# Editing a minibinder against a bacterial transcriptional regulator

Target, a bacterial transcriptional regulator: MSEPFKQIAELDRLVHDSSRLAILTALAACTSADFLYLASLTGLSKGNLSSHLSKLEAGGLITIEKRFLGKKPNTLVSLTPEGRTAIDKHWGELERLRQDSASWRQ

Starting binder, 66 residues: DEYLTRRELIAAIAREALRHLKDPEAAYRAARRVVFGGFGGSGIDEATLDRWFNREFPRALRERQQ

A model of the two together, with the target as the first chain:
């Protein structure tokens, strides 16, 4: 069916980016993390990180919460269940393509 | 103080790849691509990333084999 192929392609683009996959993996390992920590961890500029997080949030893969730690502003980033599923689908599709080999290994 | 170190994130990426990819060489290549693409602008030199990755990936592989 053509619609499932379009949906798979859109999801694949979101998690195919190495920076976005690294961000999602960090969130899976930590449950959540704040923005400045993610910037330090990944080494991404704040602008590039913000752009990646926007795309991931628009795709429903993360949530972003503005909060305060005491009186200091803090931006909390958390993985959604859909984000966990997207990680698993990404790696699962790679294994499926590896097993099917003809289109992947050429 | 920190949730994860960069080395611990490298280990987590290796574990994700190994959880899904049966062939260790395929998992190595795929995990390495994510690490080097994800940390490429980080200020960590490539030799250091290579050293950390080649320490953490075999460790993760041994964990899977248990």
């Amino acid at each position: 069916m053509s619609e499932p192929f379009k949906q798979i392609a859109e999801l694949d683009r979101l998690v195919h980016d190495s920076s976005r996959l690294a961000i999602l993996t960090a969130l899976a390992a930590c449950t959540s993390a704040d923005f400045l920590y993610l910037a330090s961890l990944t080494g991404l500029s704040k602008g590039n990180l913000s752009s990646h997080l926007s795309k991931l949030e628009a795709g429903g893969l993360i949530t972003i919460e503005k909060r305060f730690l005491g009186k200091k502003p803090n931006t909390l980033v958390s993985l959604t269940p859909e984000g966990r599923t997207a990680i698993d689908k990404h790696w699962g599709e790679l294994e499926r393509l590896r097993q099917d080999s003809a289109s992947w290994r050429q | 103080d920190e949730y994860l170190t960069r080395r611990e994130l490298i280990a987590a990426i290796a574990r994700e790849a190994l959880r899904h990819l049966k062939d260790p060489e395929a998992a190595y290549r795929a995990a390495r691509r994510v690490v080097f693409g994800g940390f490429g602008g980080s200020g960590i030199d490539e030799a250091t990333l290579d050293r950390w990755f080649n320490r953490e990936f075999p460790r993760a592989l041994r964990e899977r084999q248990q």

The site was mostly helical, spanning the target's H16 to G43 and I87 to Q99. All structures and outcomes here were computed, and none was measured in the lab.

## Step 1: E2R

The binder's loop residue E2 had no steady target contact. With E2R, the binder was predicted to grip the target better, and the edit was kept. R2 only grazed the target's C30, so the contacts did not explain the gain.

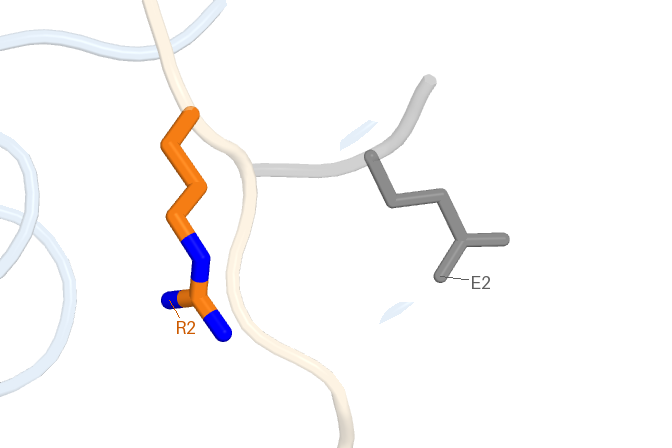
E2R, old binder overlaid on the new pose, with the old side chain gray and the new orange; target residues, blue in close-ups, are too distant to appear. Each close-up shows one of several predicted models, with close polar atoms joined by dashes; the text goes by what most predictions agree on, which may be fewer bonds.

## Step 2: D23I

The binder's loop residue D23 rested against the target's R98. Swapping in D23I gave a far weaker predicted binder, with no reliable pose. A negative charge beside that arginine may have mattered.

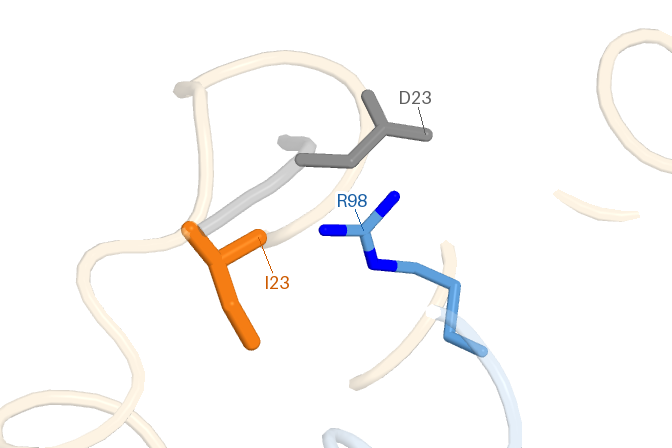
D23I overlaid on the earlier pose, with target R98.

## Step 3: E16V

In binder helix 1, E16 formed a salt bridge with the target's R84, touched W91 and sat near the like-charged D88. Given E16V, the binder was expected to bind far worse. No convincing pose emerged, perhaps because short, branched valine cannot reach polar partners or hydrogen-bond with them.

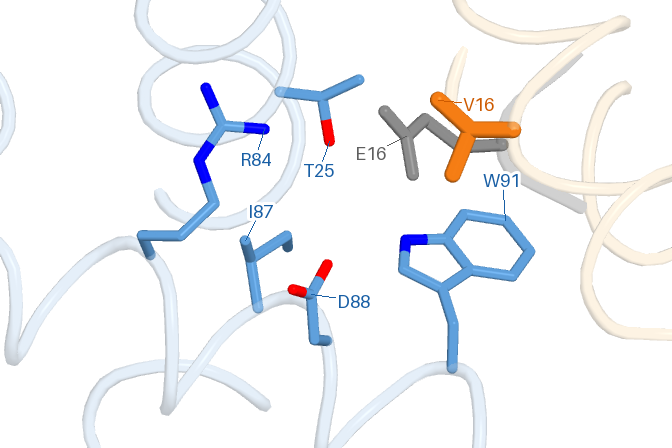
E16V with target T25, R84, I87, D88 and W91.

## Step 4: A17V

A17, in binder helix 1, lay against the target's W91. With A17V, the modelled grip was far worse. Valine still met W91, but contacts shifted elsewhere: the binder's L4 left target A29 and its L9 left target T25, while other contacts formed. The extra bulk probably displaced the helix.

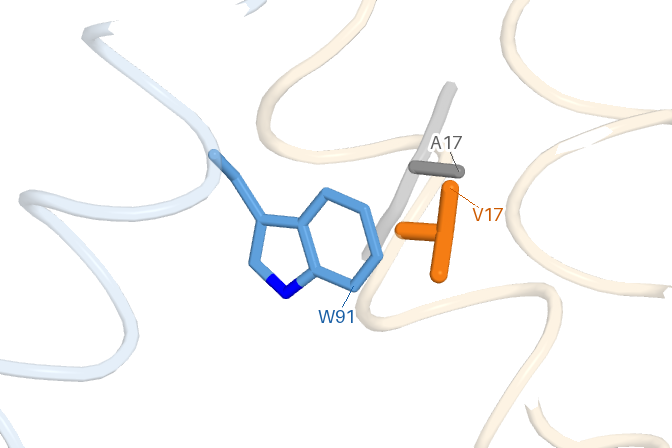
A17V with target W91.

## Step 5: L21K

The binder's loop residue L21 nestled against the target's W91, L94 and E95. Swapping in L21K left a far weaker predicted binder that lacked a dependable pose. A charge likely suited this largely hydrophobic patch poorly, even with E95 nearby.

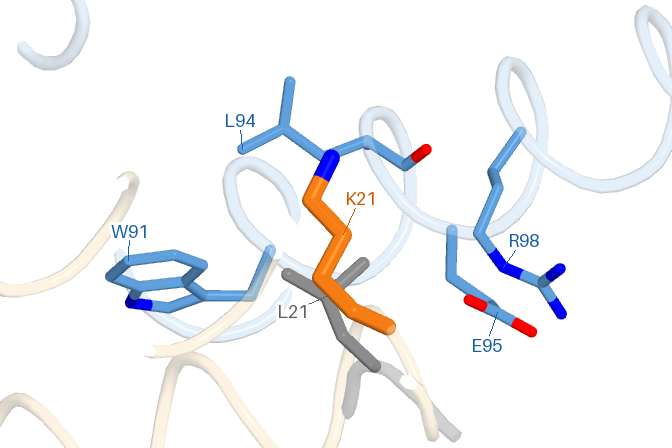
L21K overlaid on the earlier pose, with target W91, L94, E95 and R98.

## Step 6: Y3I and H20K

The binder's loop residue Y3 hydrogen-bonded to the target's D34 and touched Y37, while H20, in helix 1, lay against target D88 and W91. Given Y3I and H20K, the binder was expected to bind far worse. Its pose was uncertain. Losing either ring could have been responsible, but the edits were not separated.

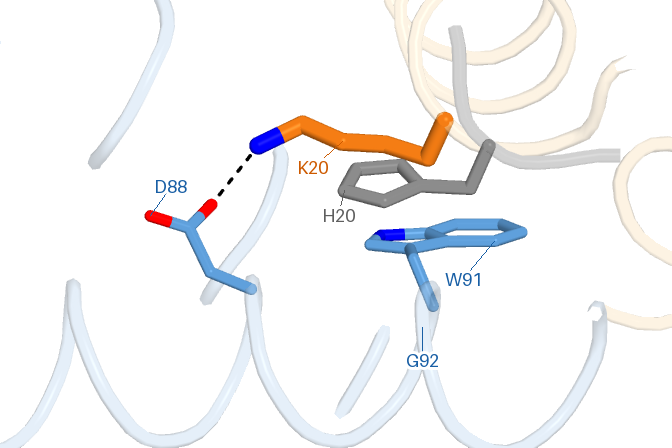
H20K with target D88, W91 and G92.

## Step 7: D23N

The binder's D23, beside target R98, became its neutral amide counterpart. With D23N, the computed grip was far worse, and no pose could be trusted. Since both isoleucine and the similarly shaped asparagine fared badly, the charge itself seemed important.

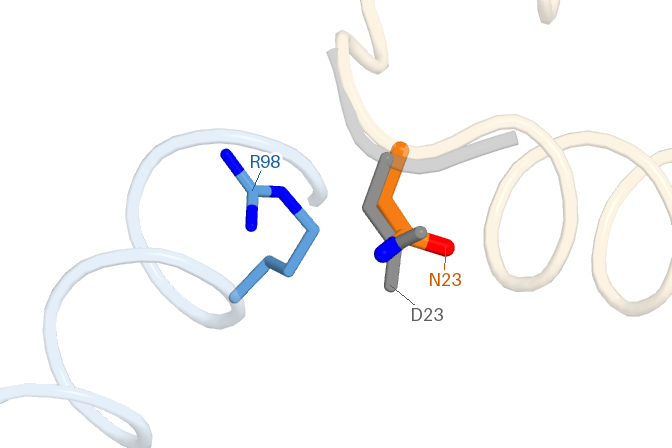
D23N with target R98.

## Step 8: A17G

This edit removed the binder's A17 methyl group, which touched target W91. Swapping in A17G produced a weaker predicted binder. Glycine hardly reached W91 and may also have loosened the helix. Alanine apparently fitted a space too tight for valine.

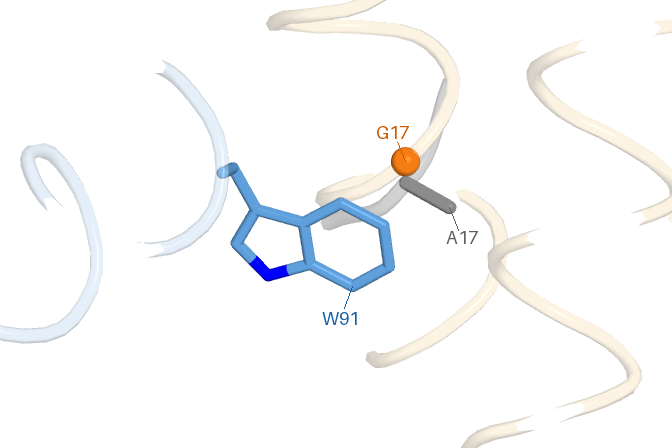
A17G with target W91.

## Step 9: G37A

G37, in binder helix 2, just brushed the target's S18 and S19. Given G37A, the binder was expected to bind far worse. Alanine made the same faint contacts, leaving the drop unexplained, though the position may have needed glycine's small size or backbone freedom.

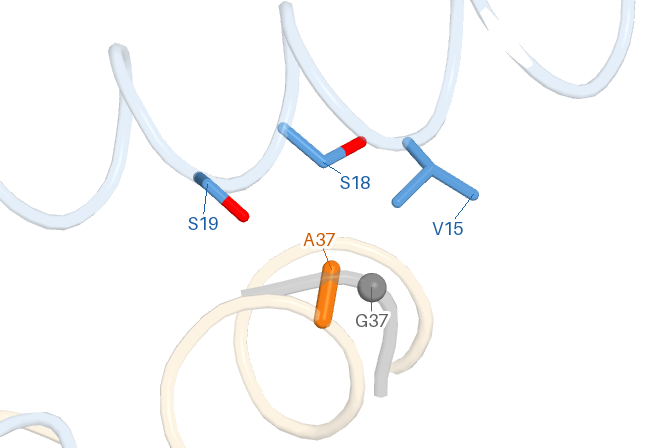
G37A with target V15, S18 and S19.

## Step 10: A26G

The binder's A26, in helix 2, sat against target R98. With A26G, the predicted grip was far worse. Glycine scarcely touched R98, although the binder's D23 gained a salt bridge to it. Lost packing and a more flexible helix were plausible causes.

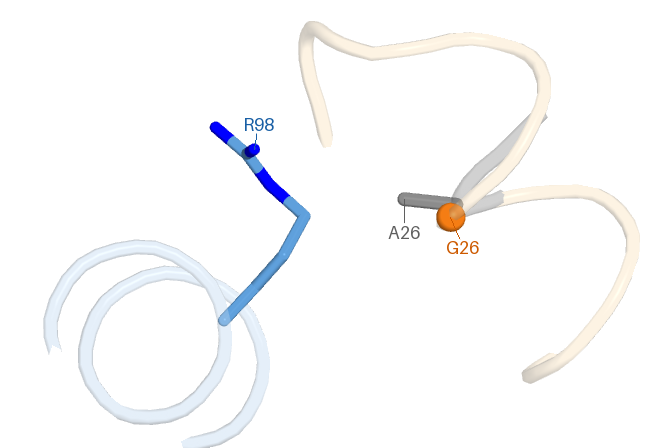
A26G with target R98.

## Step 11: A30F

A30, in binder helix 2, touched the target's W91. Swapping in A30F yielded a far weaker predicted binder with no well-defined pose. There was probably no room for a ring so close to the tryptophan.

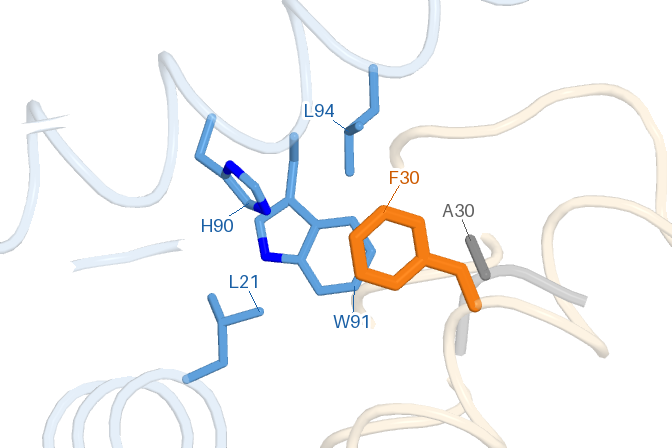
A30F with target L21, H90, W91 and L94.

## Step 12: E16Q and A26F

The binder's E16 paired with target R84 near D88 and W91, and its A26 touched target R98. Given E16Q and A26F, the binder was expected to bind better, and both edits were carried forward.

Q16 gave up the salt bridge but hydrogen-bonded to the target's T25 and W91, packing against both and I87. Unlike valine, glutamine retained length and polarity, while shedding the charge near D88. F26 reached target L94 as well as R98, plausibly adding packing where glycine had removed it. Neither edit could be credited alone.

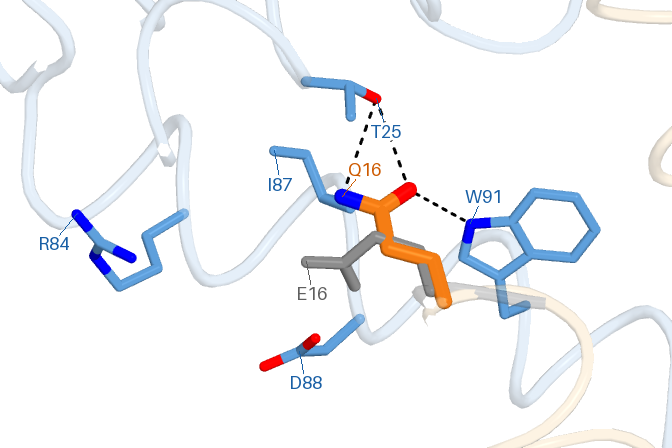
E16Q with target T25, R84, I87, D88 and W91.

## Step 13: G38A

In binder helix 2, G38 now made a backbone hydrogen bond to the target's S19. With G38A, the modelled grip was better, and this became the best design so far. A38 leaned on target S18 instead. The binder's R33 lost its hydrogen bond to S18, and its F39 and G40 lost contacts with target T42. Added packing and a steadier helix may have outweighed those losses.

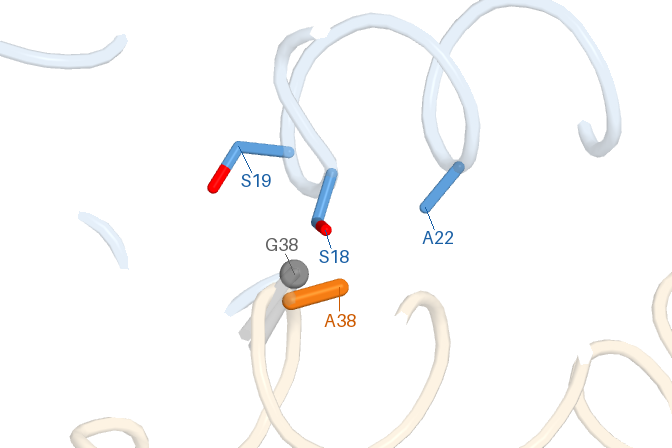
G38A with target S18, S19 and A22.

## Step 14: H20F and V34T

The binder's H20 hydrogen-bonded to target D88 and touched W91, while V34, in helix 2, contacted target S18, L21 and W91. Swapping in H20F and V34T left predicted binding about level with the best design so far, and neither was kept.

F20 still lay against D88 and W91 without the hydrogen bond, T34 retained only target L21, and the binder's R19 gained a salt bridge to D88. Gains and losses may have cancelled.

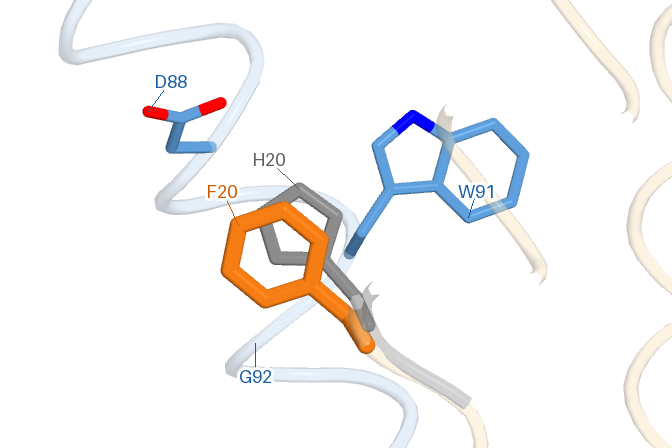
H20F with target D88, W91 and G92.

## Step 15: I13M and F39L

I13, in binder helix 1, met the target's A22 and T25, and F39, in helix 2, skimmed target L41 and T42. Given I13M and F39L, the binder was expected to bind much as before, so the pair was dropped. Both replacements kept the same partners, suggesting some tolerance for hydrophobic exchanges.

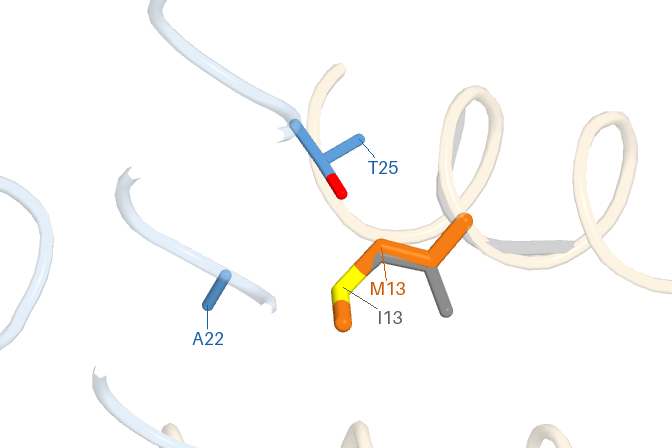
I13M with target A22 and T25.

## Step 16: L4F and R33F

The binder's loop residue L4 touched target A29 and made a backbone hydrogen bond to Y37, while R33, in helix 2, grazed target H16, S18 and H90. With L4F and R33F, the predicted grip was worse. F4 preserved leucine's contacts, and F33 brushed only S18. These small differences did not explain the decline or single out either edit.

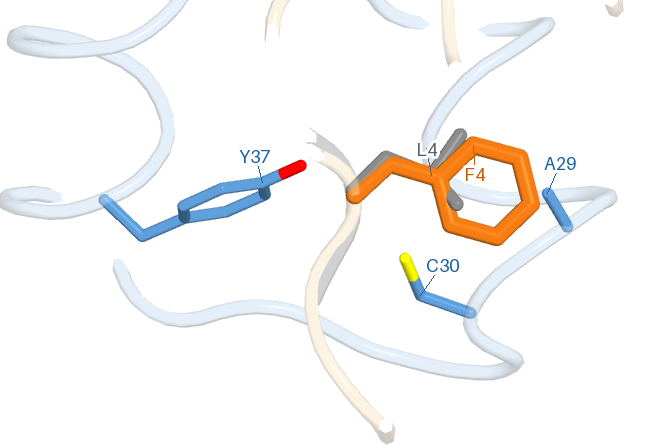
L4F with target A29, C30 and Y37.

## The resulting design

The best design came from step 13 and carried E2R, E16Q, A26F and G38A. It was predicted to bind far better than the start, with a confidently modelled interface.

Final binder: DRYLTRRELIAAIARQALRHLKDPEFAYRAARRVVFGAFGGSGIDEATLDRWFNREFPRALRERQQ

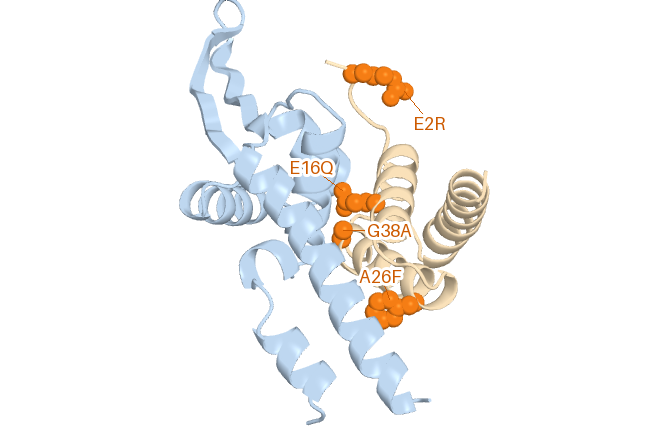
The final complex, target pale blue and binder pale orange, with side chains that differ from the start as orange spheres.

## What this target wants

The predictions favored a close fit around the target's W91: alanine at binder position 17, a small residue at 30, leucine at 21 and possibly a ring at 20. Near target L94 and R98, they favored aspartate at binder position 23, and phenylalanine at 26 when paired with glutamine at 16, which hydrogen-bonded to target T25 and W91.

Beside target S18 and S19, the preference was for glycine at binder position 37 and alanine at 38. Arginine at 2 helped for unclear reasons. The binder's Y3, L4, R6, L9 and I13 held the rest of the modelled interface, along target A22 to L41, though none was edited alone.

The predictions argued against extra bulk at binder positions 17, 30 and 37, glycine at 17 or 26, valine at 16, lysine at 21, and removing the charge at 23.